# Fitting a minibinder to the strand and helix of a YraN protein

The starting design is a 92-residue minibinder that lays its third strand alongside a strand of its target, a YraN family protein from Sessilibacter corallicola.

Target sequence: MIDGKSAEAYALDYLCTQKLVFVEKNYRCRGGEIDLIMLDDSDLVFIEVKFRSYSGYGTAAEMVSVAKQRKIIHATQVFLANHTKYANFNCRFDVFAIEGKQKETMNVSWIKNAFLS

Starting design: SEERRRRLRRIYRRIFELARKGGGKFLFEKLGGEDYFIVEYRDPETGVEKAVYVAVDEEDLKKLKELLSKAKTDEDYEELFELWFEIIYRQQ

Co-folded model of the target and the binder:
């Protein structure tokens, strides 16, 4: 079954094959949430996972609104305050986009540094 | 139909060549109980890392693995491309 949870599982598996290390998923706080948190060497990577069935318009990266970016950034700040072992890590925000259908063909795009804080 | 098939073939052939000749990868993974053949490539215009995942049944998995393991010549890779595209097209 592919849906929002399955899309996050595909993203995690893909990023692990790219040597990123899992930290946390579905992190929630008041005022924000983060789909996936991983390590890329000494970079802490906060990842928005987007899934679309099929679309003729825009990329998944073009769909992360300024309002959503602010909520992700807020949740990142809360996460860092509660996980001081990452205090000296560089942080970046990525988008992982999946287009397609379950048990069929999927087109994947990993956009590094999709937005800045 | 036949025009759509030709258009899709051109798109996926370019992807295949980017993966084959452009430093990409051909991989097999099991995700969510399904076997996938994965073609990784990088978009030369944007630099974005991309991949095509296609779900495969046991028969196609075996054929793809055999073709990939033996691939050396352009003709070998053409056979791999044709099977890959047929699987993708069936899922349209």
């Amino acid at each position: 079954m592919i849906d929002g949870k399955s899309a996050e599982a595909y993203a995690l598996d893909y990023l692990c094959t790219q040597k990123l290390v899992f930290v946390e998923k579905n992190y929630r706080c008041r005022g924000g949430e983060i789909d996936l948190i991983m390590l890329d060497d000494s970079d802490l990577v906060f990842i928005e996972v987007k899934f679309r069935s099929y679309s003729g318009y825009g990329t998944a990266a073009e769909m992360v609104s300024v309002a959503k970016q602010r909520k992700i950034i807020h949740a990142t700040q809360v996460f860092l305050a509660n996980h001081t072992k990452y205090a000296n890590f560089n942080c970046r925000f990525d988008v992982f986009a999946i287009e397609g259908k379950q048990k069929e063909t999927m087109n994947v795009s990993w956009i590094k540094n999709a937005f800045l804080s | 139909s036949e025009e759509r098939r030709r258009r899709l073939r051109r798109i996926y052939r370019r992807i295949f060549e980017l993966a084959r000749k452009g430093g990409g990868k051909f991989l097999f993974e099991k995700l969510g109980g399904e076997d996938y053949f994965i073609v990784e490539y990088r978009d030369p215009e944007t630099g974005v890392e991309k991949a095509v995942y296609v779900a495969v049944d046991e028969e196609d998995l075996k054929k793809l693995k055999e073709l990939l393991s033996k691939a050396k010549t352009d003709e070998d890779y053409e056979e791999l491309f044709e099977l890959w595209f047929e699987i993708i097209y069936r899922q349209q």

The binder's Glu49, Ala51, Phe- or Tyr-sized position 53 (a tyrosine here) and Ala55 form backbone hydrogen bonds with the target's Trp110, Val108, Met106 and Glu104, respectively. Nearby, the binder's Leu31, Tyr36 and Glu40 meet a target helix.

All structures and binding changes here are computed by a model, with no lab measurements. Each candidate is compared with the parent sequence, the best design so far. Replacements are always in the binder, and the residues they touch belong to the target.

## The paired strand

What does L31Q/K50R do? Leu31 rests against the target's Tyr10 and Asp13, and Lys50 against Ser109. Predicted affinity falls sharply, and the model cannot place the binder reliably. Polar glutamine may suit the tyrosine ring poorly, but either replacement could be responsible.

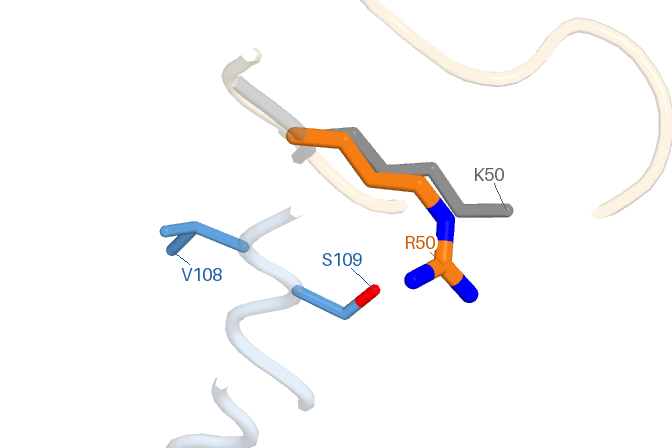
K50R, overlaid on the parent's pose near Val108 and Ser109, with the old side chain gray, the new one orange and target residues blue. Only one of the repeated predictions is pictured each time, with dashes for its possible hydrogen bonds; the text follows the consensus of the predictions, so the two can differ.

How does K50Y fare, putting a ring where lysine meets the target's Ser109? The candidate is much less likely to bind, by the model, and its position is uncertain. A rigid ring may fit badly where a flexible chain lay.

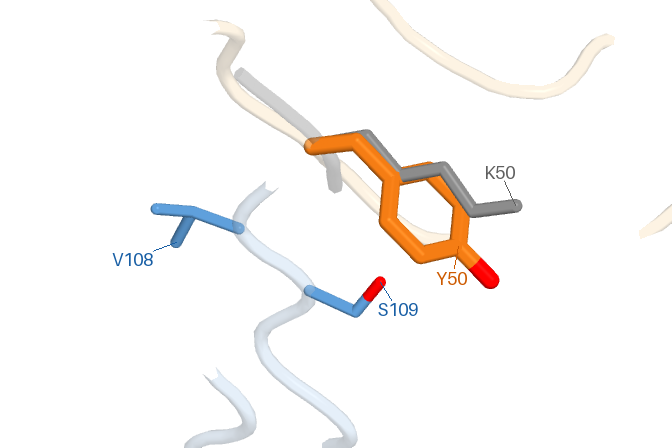
K50Y, overlaid on the parent's pose beside the target's Val108 and Ser109.

What about A51V/Q92T? Ala51 pairs with the target's Val108 backbone, while Gln92, at the binder's tip, grazes Thr105. The combination is predicted to be strongly deleterious, leaving no dependable pose. Valine normally suits strands, though its branch might crowd this one; the two effects cannot be separated.

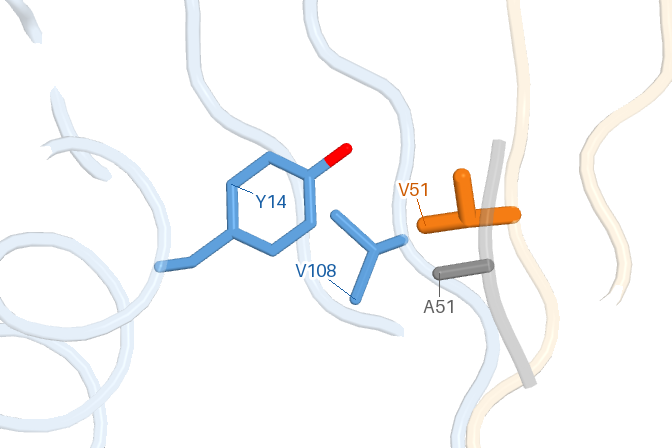
A51V with the target's Tyr14 and Val108.

Next, how does E49F/A51D behave? The original residues hydrogen-bond through their backbones to the target's Trp110 and Val108. This candidate is predicted to diminish binding greatly, and no clear complex emerges. One possible cause is aspartate's charge beside the hydrophobic Val108.

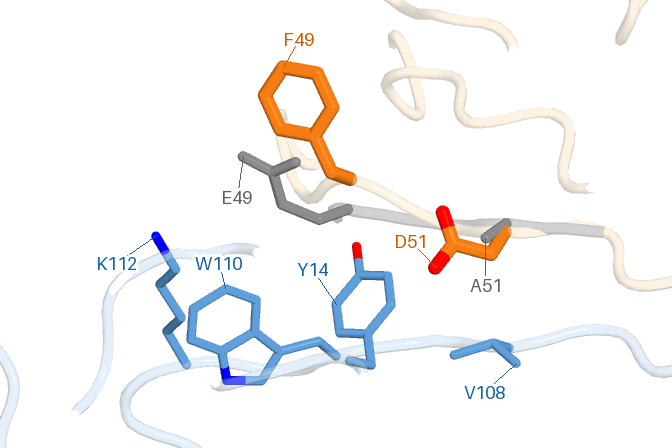
E49F/A51D, overlaid on the parent's pose near the target's Tyr14, Val108, Trp110 and Lys112.

## The second strand and the borders of the sheet

What happens with Y36L? Tyr36 hydrogen-bonds to the target's Tyr10 and nestles against both Tyr10 and Met106. Predicted affinity drops steeply, with no trustworthy placement. Leucine keeps the hydrophobic character but lacks the ring and hydroxyl that probably make tyrosine fit.

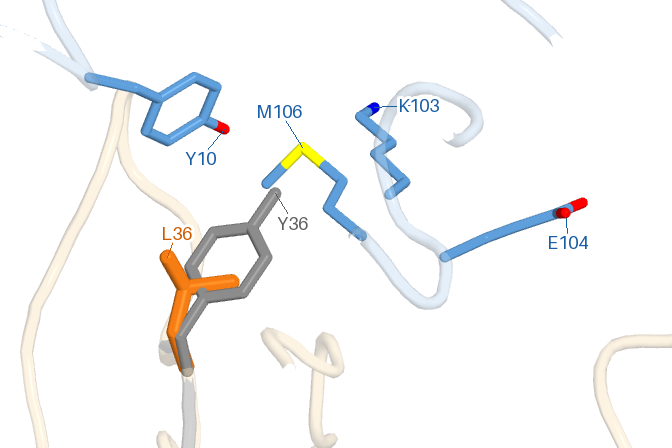
Y36L, overlaid on the parent's pose among the target's Tyr10, Lys103, Glu104 and Met106.

How about I88F, in the binder's third helix, where isoleucine just brushes the target's Thr105? By the model, binding becomes far less likely, and the pose is unresolved. So light a contact does not explain the loss.

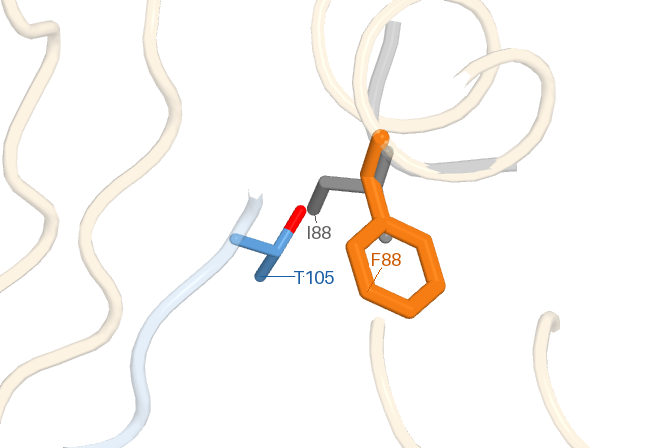
I88F, overlaid on the parent's pose by the target's Thr105.

Where does Y36R/V52L lead? Tyr36 sits against the target's Tyr10 and Met106, and Val52 lightly touches Thr105, Met106 and Asn107. The pair is predicted to be highly deleterious, and the binder finds no convincing position. Losing the tyrosine ring could be enough, although Leu52 may contribute.

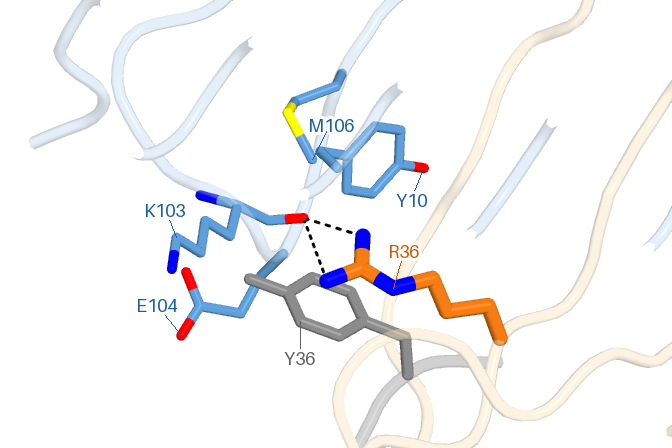
Y36R amid the target's Tyr10, Lys103, Glu104 and Met106.

What follows from Y12H/E49R? Tyr12 skims the target's Thr105 and Asn107, and Glu49 pairs with the Trp110 backbone. The result is predicted to be neutral, so the parent stays. His12 makes no steady contact. Arg49 keeps the pairing, leans on Trp110 and hydrogen-bonds to Gln18, while the binder's Glu40 gains a bond to Tyr14. Repulsion between Arg49 and the target's Lys112 may offset these gains.

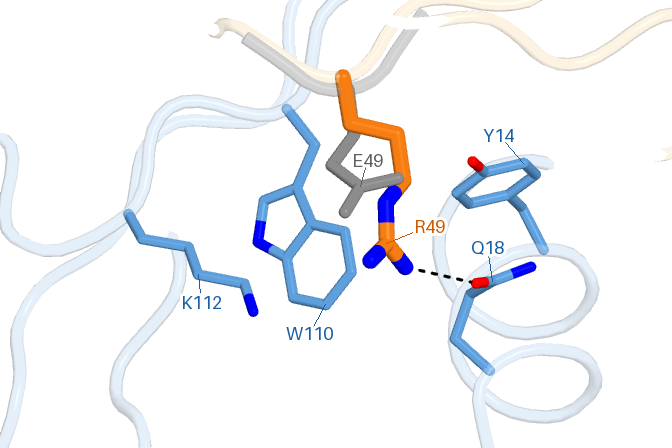
E49R with the target's Tyr14, Gln18, Trp110 and Lys112.

And K50Q, which sets an uncharged chain where lysine touches the target's Ser109? Predicted affinity falls, and the docking is uncertain. Since tyrosine also fares poorly here, lysine's reach or charge may matter, though the contacts do not show which.

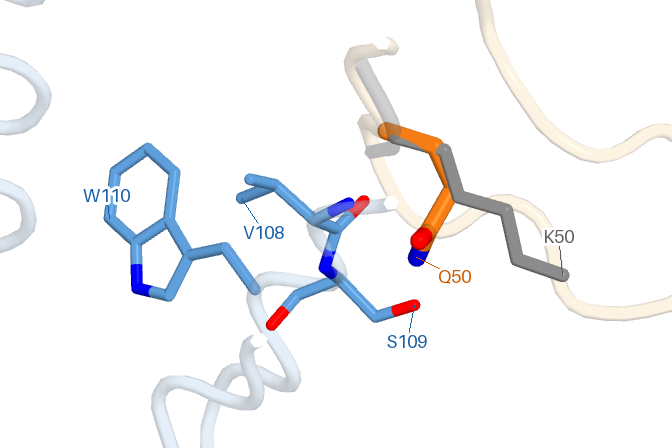
K50Q, overlaid on the parent's pose beside the target's Val108, Ser109 and Trp110.

How does Y36I do in tyrosine's place against the target's Tyr10 and Met106? It is predicted to diminish binding severely, without a reliable pose. Like leucine, isoleucine is probably too short and cannot supply the side-chain hydrogen bond.

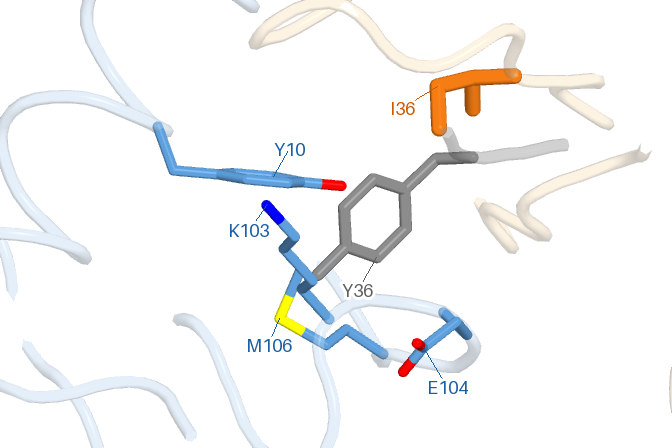
Y36I among the target's Tyr10, Lys103, Glu104 and Met106.

## From the target's Lys103 to its helix

What comes of shortening an acid with E34D? Glu34 lies against the target's Lys103. This candidate is more likely to bind, by the model, and becomes the parent sequence. Asp34 keeps that contact and adds a salt bridge to Lys103, perhaps because the shorter chain positions its charge better. The binder's Tyr12 also gains a hydrogen bond to the target's Asn107.

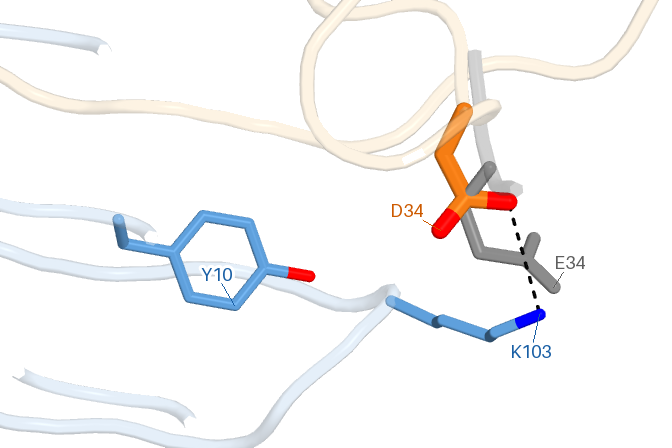
E34D with the target's Tyr10 and Lys103.

What is the effect of I11W/L31I? Ile11 touches the target's Tyr57 in this parent, and Leu31 covers Tyr10 and Asp13. Predicted affinity plunges, and the model settles on no clear arrangement. Either tryptophan's bulk or isoleucine's earlier branching could upset the packing.

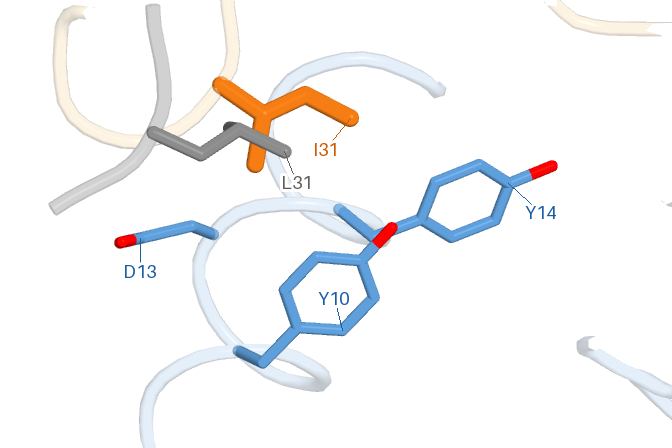
L31I with the target's Tyr10, Asp13 and Tyr14.

How does E40D/Y53F play out? Glu40 hydrogen-bonds to the target's Gln18, while Tyr53 sits among Tyr14, Met106 and Val108. The pair is predicted to boost binding greatly, and both replacements are carried forward. Phe53 retains those neighbors and the backbone pairing with Met106, and Asp40 now touches and hydrogen-bonds to Tyr14.

The binder's Leu31 and Ile38 also close on the target's Tyr14, and Gly32 gains a backbone bond to Asp13, though Val48 loses touch with Ile111. Removing a hydroxyl from a largely hydrophobic spot may let the surfaces sit closer.

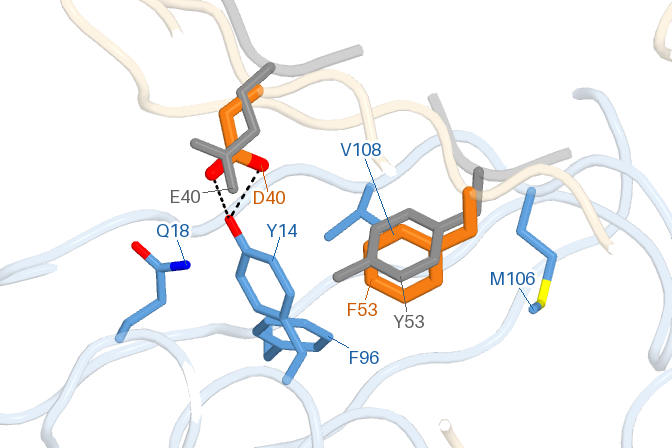
E40D/Y53F with the target's Tyr14, Gln18, Phe96, Met106 and Val108.

What if D40E restores glutamate where Asp40 meets the target's Tyr14? Predicted affinity is essentially unchanged, and the parent keeps Asp40. Glu40 hydrogen-bonds to both Tyr14 and Gln18. Either acid serves, which points to Phe53 as the main source of the previous gain.

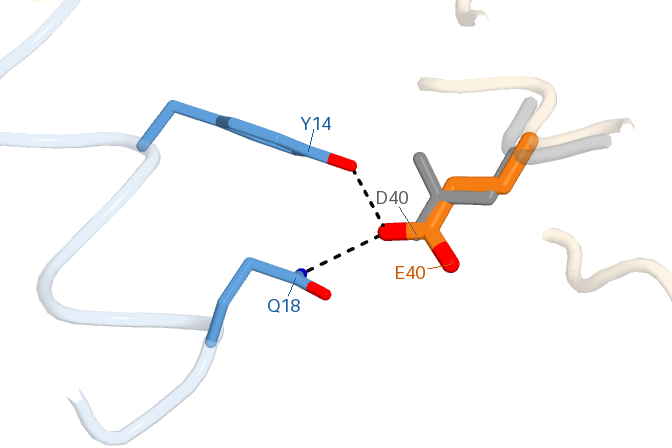
D40E with the target's Tyr14 and Gln18.

## Around the target's Tyr10

How does Y36R fare alone in this parent? Tyr36 now hydrogen-bonds to the target's Lys103 backbone as well as contacting Tyr10 and Met106. Binding is far less likely, by the model, and the placement is unreliable. Arginine can donate hydrogen bonds, but it apparently cannot stand in for the ring, and nearby Lys103 may repel it.

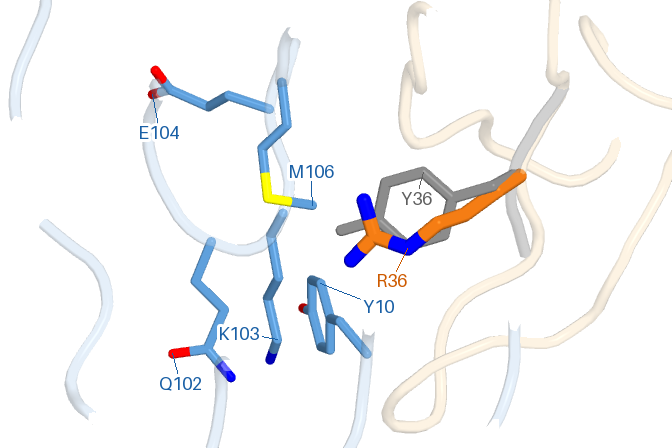
Y36R, overlaid on the parent's pose near the target's Tyr10, Gln102, Lys103 and Met106.

What does G32K do in the binder's loop, where glycine offers a backbone hydrogen bond to the target's Asp13? It is predicted to be beneficial and joins the parent sequence. Lys32 preserves the bond and lies across Ala9 and Tyr10, while the binder's Val48 regains the target's Ile111. Lysine's long hydrocarbon stem probably covers helix surface that glycine left bare.

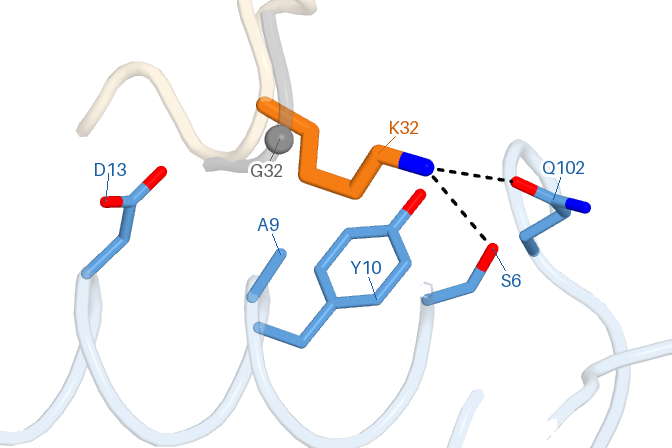
G32K with the target's Ser6, Ala9, Tyr10, Asp13 and Gln102.

And Y36K/Q92T? Tyr36 engages the target's Tyr10, Met106 and Lys103, while Gln92 only grazes Tyr54 and Thr105. Predicted affinity declines steeply, and no credible pose remains. The earlier results make the missing tyrosine the likelier cause, but Thr92 is never tested alone.

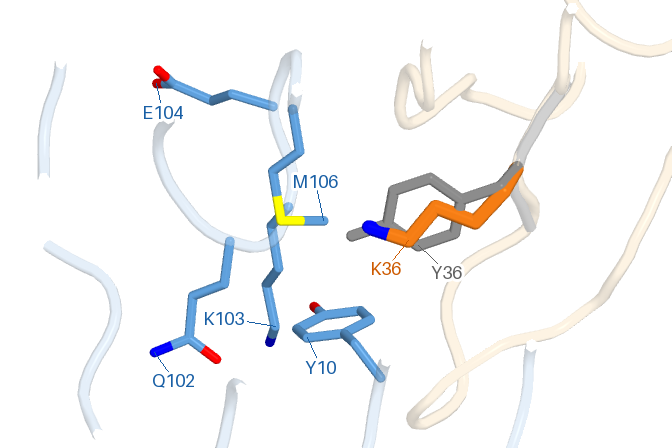
Y36K, overlaid on the parent's pose near the target's Tyr10, Gln102, Lys103 and Met106.

## The middle of the strand pairing

What does A51E bring to the position that pairs with the target's Val108? It is predicted to be strongly deleterious. The binder adopts a different pose, with Glu51 hydrogen-bonding to the target's Ser65 and touching Lys68. The original site may be unable to accommodate a buried charge, which would also fit the aspartate candidate.

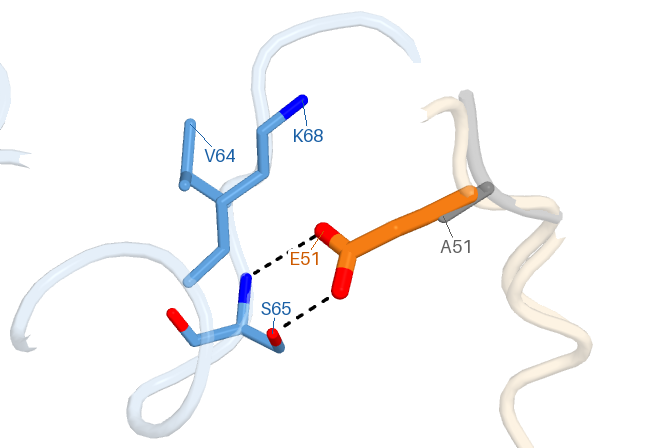
A51E near the target's Val64, Ser65 and Lys68, with the parent overlaid on the candidate's pose.

How does A51Y/Q91K compare? Ala51 pairs with the target's Val108, and Gln91 rests on Glu104 while hydrogen-bonding to Thr105 and its backbone. The candidate is predicted to diminish binding. Tyr51 keeps the pairing and contacts Tyr14, Val108 and Trp110, so a ring can fit. Lys91 forms a salt bridge with Glu104 but gives up the bonds to Thr105.

Contacts shift elsewhere too: the binder's Asp34 trades packing for a salt bridge with the target's Lys103, while Tyr12 and Lys25 lose their hydrogen bonds to the target's Asn107 and Gln18. The lost bonds may outweigh the additions, though neither replacement can be singled out.

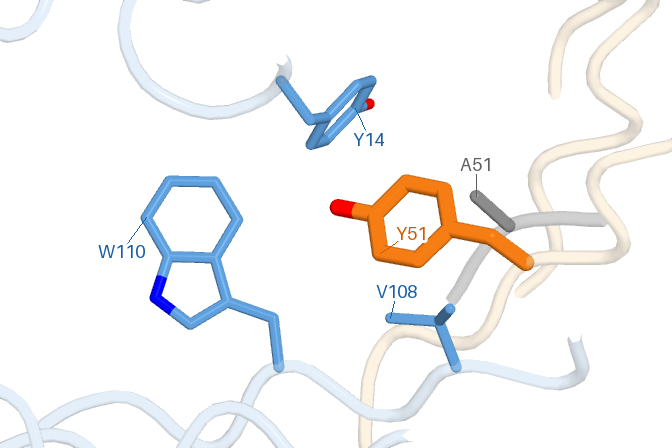
A51Y with the target's Tyr14, Val108 and Trp110.

## What this target wants

The best design carries G32K/E34D/E40D/Y53F. It has a confidently modelled interface and is far more likely to bind than the starting design, by the model.

Final sequence: SEERRRRLRRIYRRIFELARKGGGKFLFEKLKGDDYFIVDYRDPETGVEKAVFVAVDEEDLKKLKELLSKAKTDEDYEELFELWFEIIYRQQ

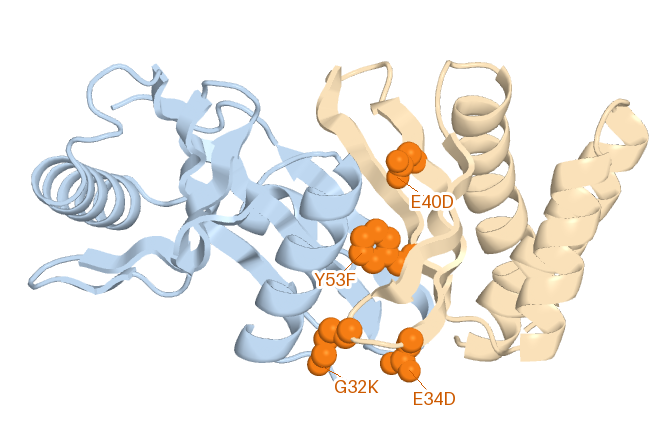
The final complex, with the target pale blue, the binder pale orange and side chains that differ from the start as orange spheres.

The predictions favor a binder strand paired with the target from Glu104 to Trp110, with side chains covering the neighboring helix. Within the binder, they favor phenylalanine at 53 against the target's Tyr14, Met106 and Val108, and tyrosine at 36 to pack and hydrogen-bond with the target's Tyr10. Lysine suits 32 and 50, aspartate suits 34 beside the target's Lys103, and either acid serves at 40. Ala51 is worth keeping, as are Leu31 and Gln91, though those two are only changed alongside other replacements.

The predictions argue against aliphatic or basic residues at binder position 36, an acid at 51, tyrosine or glutamine at 50, and phenylalanine at 88.